Scientist: The binder covers a helix and neighbouring strands on its target, a YCII-related domain-containing protein from Bacteroidota.

The target sequence is: MKNYIIIFREPDGRRPDGRRPDGRQDSHTEAEITAHRENWSKWFAEWGAKGKLAGGSGLTLNGRIIKNGQTNEGIHYVGTEIVGGFLLLKAEDLDEATAIAASCPIYEFDGYAEVREMQQ

The starting minibinder sequence is: SAAFRREARQDVAKAGVDLIEAGFKGHKIDEGIKKRIEDTLAEFVAVADDPNGDDKEFGEVFQKLQAILAEDPKMKNAYVGLQRAYNMLMN

In silico complex, binder last:
């Protein structure tokens, strides 16, 4: 059993006010957003029940970047993408961690996941 | 919208039902603690389904449910999973 992080990346070029929308600002219908939340609920229940979830959180757009002795308001962008949240997994190996992450709903709204093994 | 918020609450409550059922199937839980979990889970679902319910009342029952789950280490998976679902879906 090893520890892994899932880093959730998602587009944010459609958030001019710097707030994280509830998803309705992404041109998705209320029905699509409702289904997405339901898929997350089922996913959390499945992998939580199997003891694979250890921690994590969604992240807001409220942050600062500290680099080269400077503090700047805002979060780090990679192109139009941001890190929207993270989860900590317990898995036997990277193959299992990848399969768990591949099954989550993040991809439904053009998000994606990066799975990394944590140092021990 | 109020309907959108209620659906989010219902999704968290559904995850809670599934997680707690799995915990009960996987472990023998003290009958007193089990009863308190079942009663509080029923309250959680009822508040989630209430058309007049709000996020504050839902959050209060969530905290009550989590406190009872924390009393028995055998329910750890339900506690952790429900915390993740709540944090993701209610924000």
């Amino acid at each position: 059993m090893k520890n892994y992080i899932i880093i959730f990346r998602e587009p944010d070029g459609r958030r001019p006010d710097g707030r994280r929308p509830d998803g309705r600002q992404d041109s998705h219908t209320e029905a699509e957003i409702t289904a997405h939340r339901e898929n997350w609920s089922k996913w959390f229940a499945e992998w939580g029940a199997k003891g694979k979830l250890a921690g994590g959180s969604g992240l807001t757009l409220n942050g600062r970047i500290i680099k080269n002795g400077q503090t700047n308001e805002g979060i780090h962008y990679v192109g139009t993408e941001i890190v929207g949240g993270f989860l900590l997994l317990k898995a036997e190996d990277l193959d299992e961690a990848t399969a768990i992450a591949a099954s989550c709903p993040i991809y439904e709204f053009d998000g994606y996941a990066e799975v990394r093994e944590m140092q021990q | 919208s109020a309907a959108f918020r209620r659906e989010a609450r219902q999704d968290v409550a559904k995850a809670g039902v599934d997680l707690i059922e799995a915990g009960f199937k996987g472990h023998k839980i003290d009958e007193g603690i089990k009863k308190r979990i079942e009663d509080t889970l029923a309250e959680f679902v009822a508040v989630a389904d209430d058309p007049n319910g709000d996020d504050k009342e839902f959050g209060e029952v969530f905290q009550k449910l989590q406190a009872i789950l924390a009393e028995d280490p055998k329910m750890k998976n339900a506690y952790v999973g429900l915390q993740r679902a709540y944090n993701m879906l209610m924000n």

What does that surface offer?

Colleague: The target's helix presents polar Thr34, Arg37 and Ser41 and aromatic Trp40 and Phe44, while its strand around Gly56 offers backbone contacts. The binder's first and fourth helices lie against this surface. All structures here, and all judgments of whether a replacement helps, harms or preserves binding, are computed rather than measured.

Scientist: What does Ala15 to Leu do in the binder's first helix?

Colleague: Ala15 rests against the target's Ser41. The variant is far inferior to the start by the score. It has no reliable predicted placement, perhaps because leucine needs more room than the helices leave.

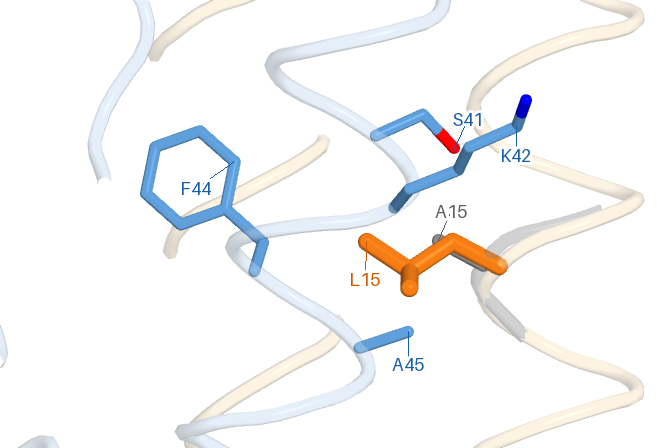
Ala15 to Leu is overlaid on the earlier pose, with the old side chain gray, the new one orange, and target Ser41, Phe44 and Ala45 blue. These views use one predicted model apiece and draw its polar contacts as dashes; a bond that most other predictions lack is treated as absent in the text.

Scientist: And Asp11 to Ala, a turn earlier?

Colleague: Asp11 touches target Arg37 and makes a backbone hydrogen bond with Ser41. The calculation strongly favors this variant, which becomes the running best, the base for further replacements. Alanine keeps both contacts, and backbone hydrogen bonds appear between binder Phe4 and target Arg37, and binder Arg84 and target Ala54. Aspartate may have paid for shedding water without gaining a salt bridge.

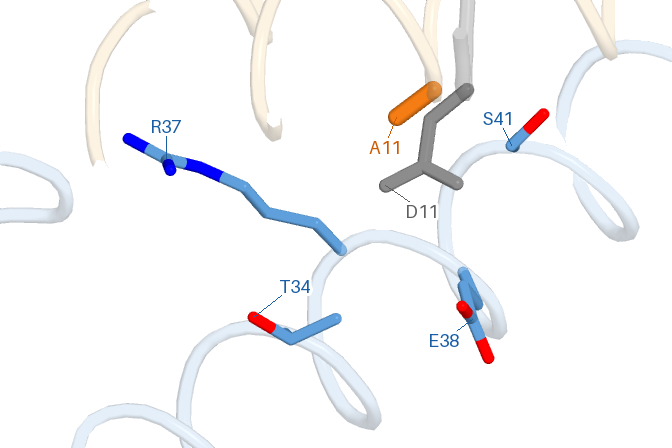
Asp11 to Ala is shown with target Arg37, Glu38 and Ser41.

Scientist: How about Ala15 to Val?

Colleague: Ala15 now has both packing and a backbone hydrogen bond with target Ser41. Valine is disfavored by the calculation, so alanine stays. Valine reaches target Ser41 and Phe44, but binder Ala8 loses target Arg37, and binder Arg84 its bond to target Ala54. As with leucine, extra bulk probably disturbs a close fit.

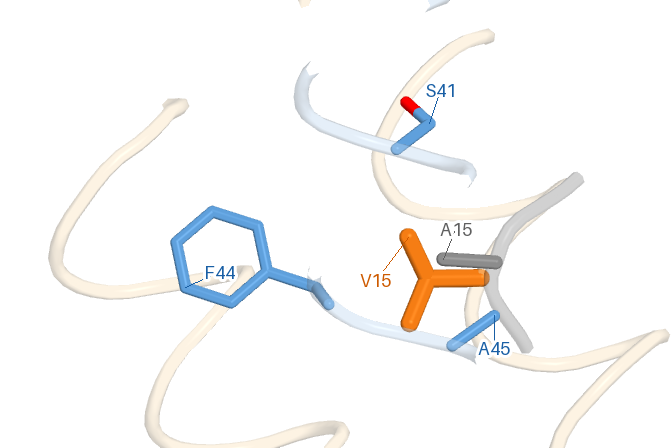
Ala15 to Val is shown with target Ser41, Phe44 and Ala45.

Scientist: What follows from Glu7 to Trp, also in the first helix?

Colleague: Glu7 touches and hydrogen-bonds to target Thr34. By the score, tryptophan is far inferior to the running best. No dependable arrangement emerges; the large rings may suit this polar spot poorly.

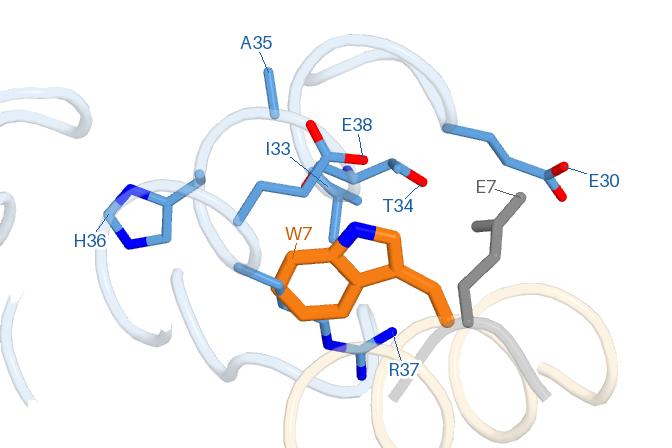
Glu7 to Trp is overlaid on the earlier pose near target Glu30, Thr34 and Arg37.

Scientist: And Phe4 to Ser, near that helix's beginning?

Colleague: Phe4 lies against target Ile33 and Arg37, with a backbone hydrogen bond to the latter. Serine is superior by the score and joins the running best. It keeps that bond and adds another to Arg37, suggesting that a hydroxyl suits this charged neighbour better than a ring does. Binder Arg84 and Asn87 also gain packing on the target's strands, though binder Leu89 leaves target Ser41.

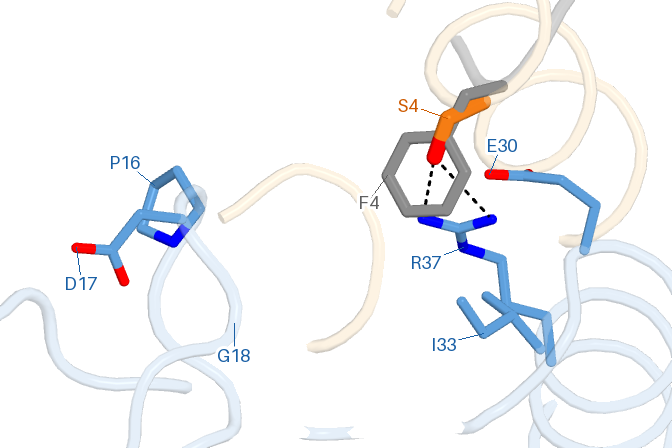
Phe4 to Ser is shown with target Glu30, Ile33 and Arg37.

Scientist: In the binder's fourth helix, what about Leu89 to Phe?

Colleague: Leu89 nestles against target Trp40 and Phe44. The calculation heavily disfavors the replacement and cannot place the binder with confidence. Phenylalanine is also hydrophobic, so its rigid, wider shape is the likelier problem.

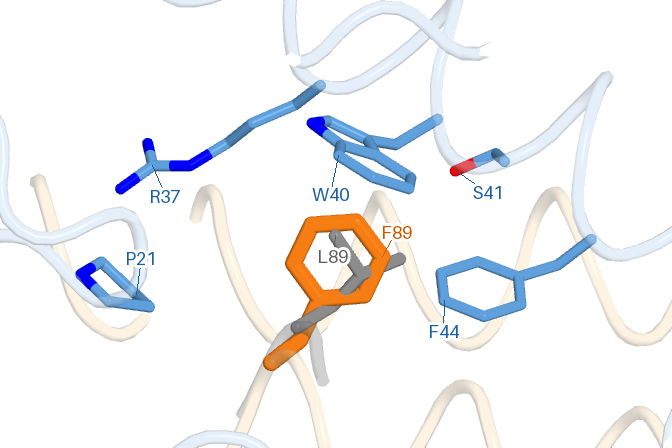
Leu89 to Phe is shown with target Arg37, Trp40 and Phe44.

Scientist: What happens with Ser4 to Ala?

Colleague: Ser4 hydrogen-bonds to target Arg37. Alanine is far inferior by the score, so serine remains. The complex becomes uncertain, possibly because alanine offers neither serine's polar group nor phenylalanine's broad packing surface.

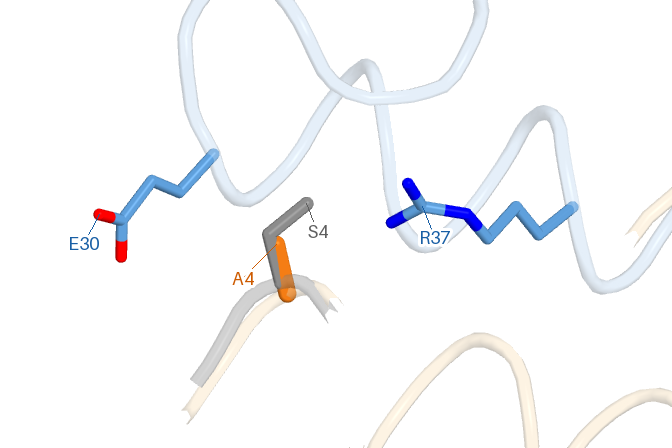
Ser4 to Ala is shown with target Glu30 and Arg37.

Scientist: And Glu7 to Ser?

Colleague: In the running best, Glu7 only grazes target Thr34 and Arg37. This variant is favored by the calculation and carried forward. Serine hydrogen-bonds to Thr34, and its short side chain probably holds that bond more readily than flexible glutamate.

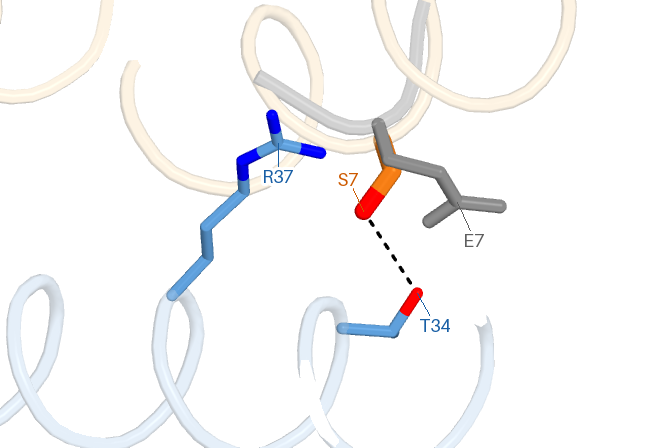
Glu7 to Ser is shown with target Thr34 and Arg37.

Scientist: Further along the first helix, how does Leu19 to Phe fare?

Colleague: Leu19 covers target Ala45, Gly48 and Ala49. The variant is much inferior by the score, and its position on the target is unresolved. Those small residues form a shallow patch that seems to fit leucine better than an aromatic ring.

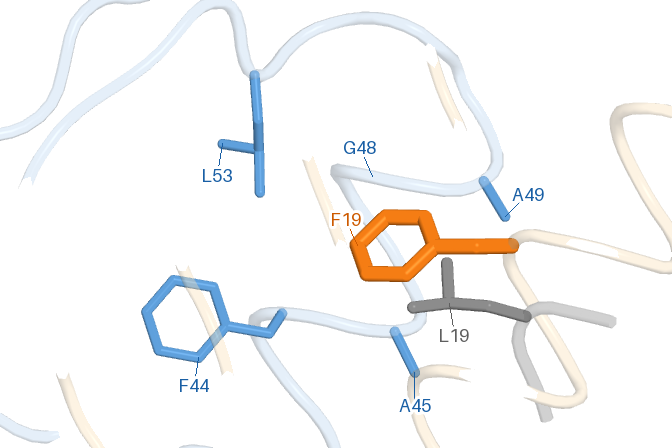
Leu19 to Phe is shown with target Ala45, Gly48 and Ala49.

Scientist: What about Ala85 to Met, in the fourth helix?

Colleague: Ala85 sits against target Phe44. Methionine is strongly disfavored by the calculation. No trustworthy pose results, perhaps because there is little space beside that ring.

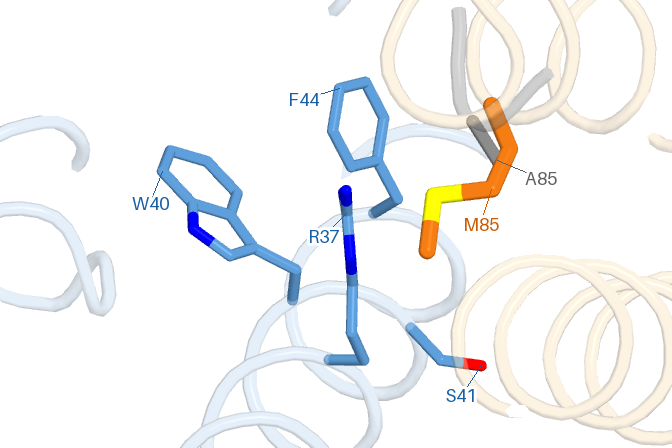
Ala85 to Met is shown with target Trp40, Ser41 and Phe44.

Scientist: And Ala85 to Leu?

Colleague: Against the same alanine on target Phe44, leucine is also far inferior by the score. It touches target Trp40, Ser41 and Phe44, but binder Arg84 loses target Leu53 and its bond to Gly56, while binder Met88 loses target Leu87. The added bulk may lever the helix away from the strands.

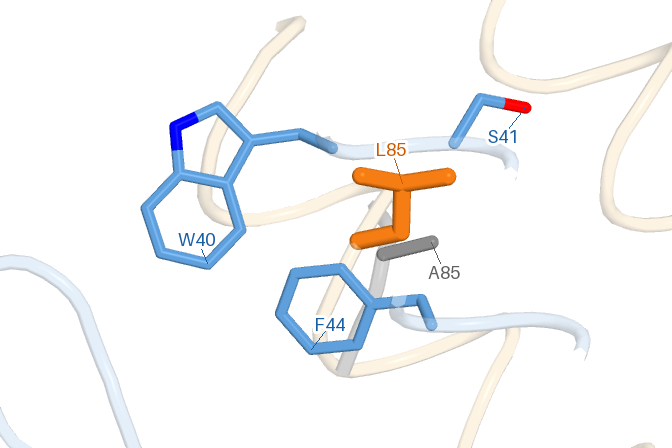
Ala85 to Leu is shown with target Trp40, Ser41 and Phe44.

Scientist: What does Asp55 to Asn do in the binder's third helix?

Colleague: Asp55 has no lasting contact with the target. The variant is about level by the score and is not kept. Asparagine makes no steady contact either, so the charge here probably matters little. A hydrogen bond appears between binder Ser1 and target Glu30, with no evident link to the replacement.

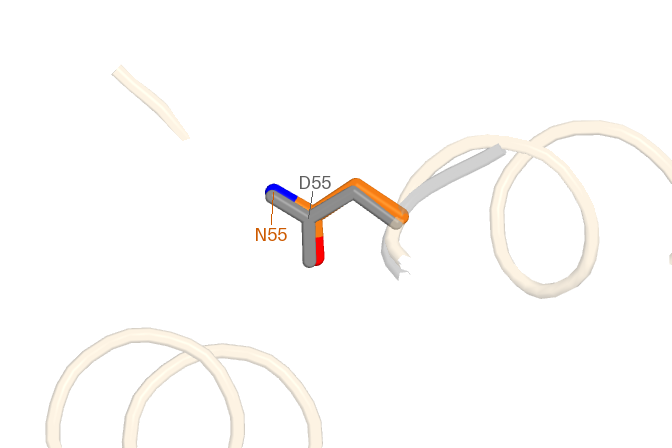
Asp55 to Asn is shown with no target residue close enough to draw.

Scientist: How about Ala85 to Lys?

Colleague: Alanine's methyl group meets target Phe44. The calculation strongly disfavors lysine and finds no convincing placement. Size is again the likely cause, with burial of a charge a possible added cost.

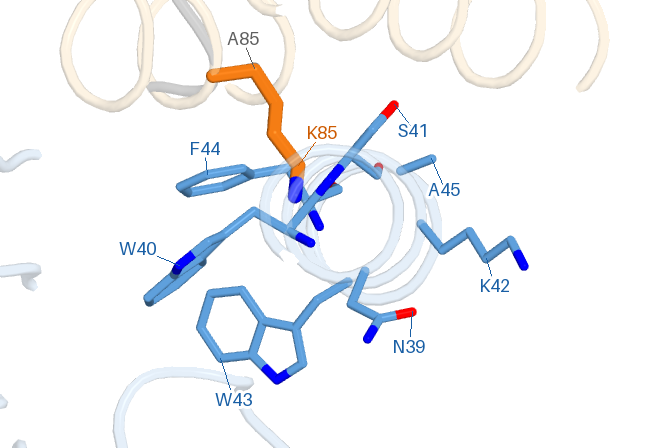
Ala85 to Lys is overlaid on the earlier pose near target Trp40, Ser41 and Phe44.

Scientist: And Ser7 to Tyr?

Colleague: Ser7 hydrogen-bonds to target Thr34. Tyrosine is inferior by the score. It trades that bond for packing against target Glu30, and binder Leu89 loses target Phe44. Together with glutamate and tryptophan, this suggests that a short polar side chain fits best.

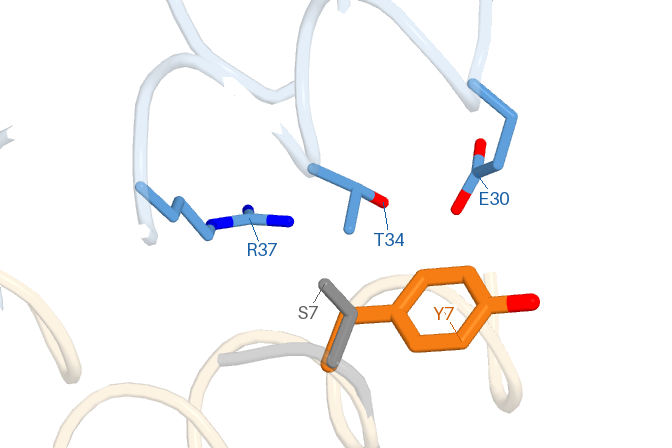
Ser7 to Tyr is shown with target Glu30, Thr34 and Arg37.

Scientist: What comes of Leu89 to Lys?

Colleague: Leu89 now contacts target Arg37, Trp40 and Phe44. The replacement is heavily disfavored by the calculation, and the binder's placement is left in doubt. Lysine would put a positive charge near Arg37 and give up the branched nonpolar shape that seems to suit those rings.

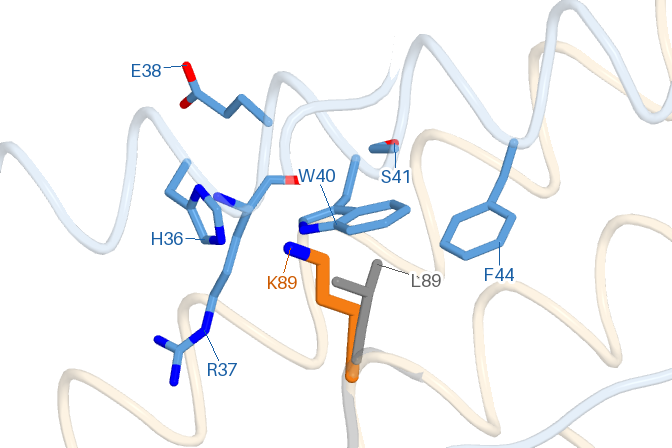
Leu89 to Lys is overlaid on the earlier pose near target Arg37, Trp40 and Phe44.

Scientist: And Arg84 to Val, in the same helix?

Colleague: Arg84 stretches across target Phe44, Leu53, Gly55, Gly56 and Leu87, hydrogen-bonding to the backbone of Ala54 and Gly56. Valine is superior by the score and enters the running best. It keeps only the packing with Phe44, Leu53 and Gly55, while binder Ser1 gains a bond to target Glu30. A compact nonpolar group may cover this patch without the cost of immobilizing and partly burying arginine.

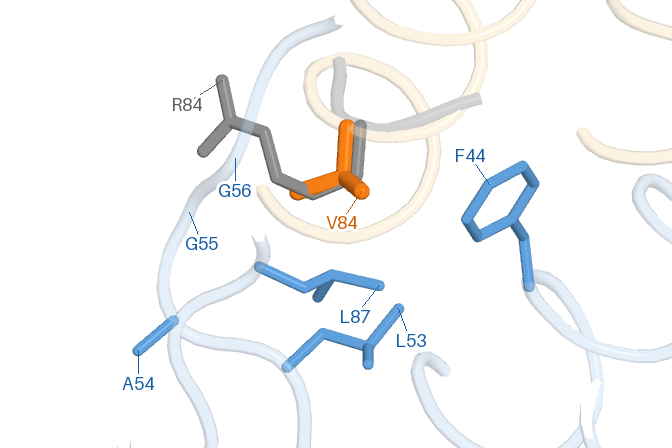
Arg84 to Val is shown with target Phe44, Leu53, Gly55 and Gly56.

Scientist: What about Ser4 to Glu?

Colleague: Ser4 still hydrogen-bonds to target Arg37. The calculation has no clear preference, so serine stays. Glutamate loses those bonds and sits near the like charge of target Glu30, which loses its bond to binder Ser1. The contacts don't explain the tie, but serine's bonds appear not to be indispensable.

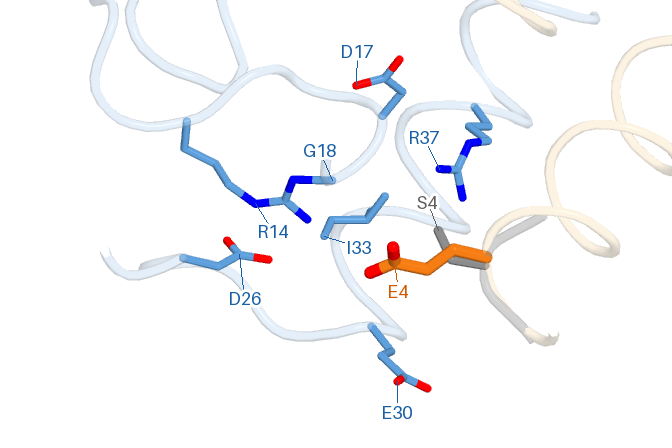
Ser4 to Glu is shown with target Glu30, Ile33 and Arg37.

Scientist: And Gly81 to Met, in the fourth helix?

Colleague: Gly81 just brushes target Gly48 and Leu53. By the score, the variant is far inferior. Methionine packs against Leu53, but binder Asn77 shifts its hydrogen bond from the backbone of target Ala49 to Gly48. Binder Leu19 and Val80 lose target Ala49 and Ala54, respectively. The new side chain probably acts as a wedge.

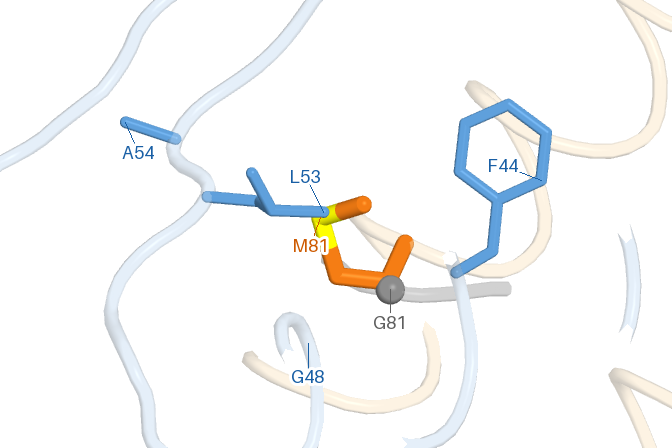
Gly81 to Met is shown with target Gly48, Leu53 and Ala54.

Scientist: Which design is best overall?

Colleague: The one combining Phe4 to Ser, Glu7 to Ser, Asp11 to Ala and Arg84 to Val. It is far superior to the start by the score, and its interface is confidently predicted.

Its sequence is: SAASRRSARQAVAKAGVDLIEAGFKGHKIDEGIKKRIEDTLAEFVAVADDPNGDDKEFGEVFQKLQAILAEDPKMKNAYVGLQVAYNMLMN

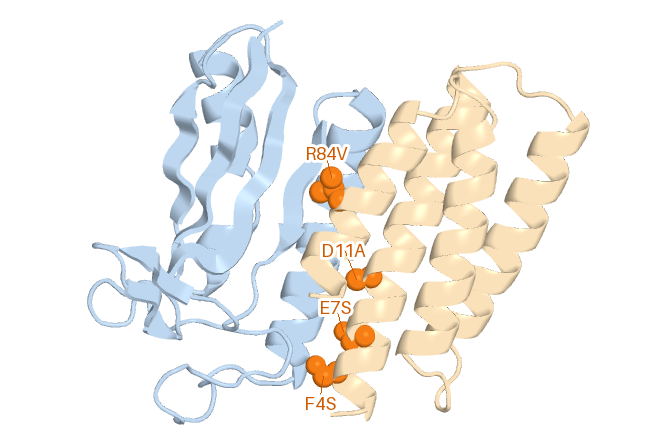
The whole final complex is shown with the target pale blue, the binder pale orange, and side chains that differ from the start as orange spheres.

Scientist: So what does this target want from a binder?

Colleague: Along the binder's first helix, the predictions favor short polar residues followed by small nonpolar ones. Ser4 and Ser7 hydrogen-bond to target Arg37 and Thr34, respectively, although glutamate does about as well at position 4. Binder Ala11 and Ala15 sit close to target Ser41, and binder Leu19 covers the shallow patch around target Gly48.

In the fourth helix, they favor nonaromatic, nonpolar side chains around target Phe44, supplied by binder Val84, Ala85, Met88 and Leu89. Binder Asn77 and Asn87 add hydrogen bonds to the target's backbone, though no variant tests them or Met88.

The predictions argue against enlarging binder positions 15, 81 and 85, against aromatic rings at 7, 19 and 89, and against alanine at 4, aspartate at 11 or lysine at 89. They favor a close fit of both helices over extra contacts from a single larger side chain.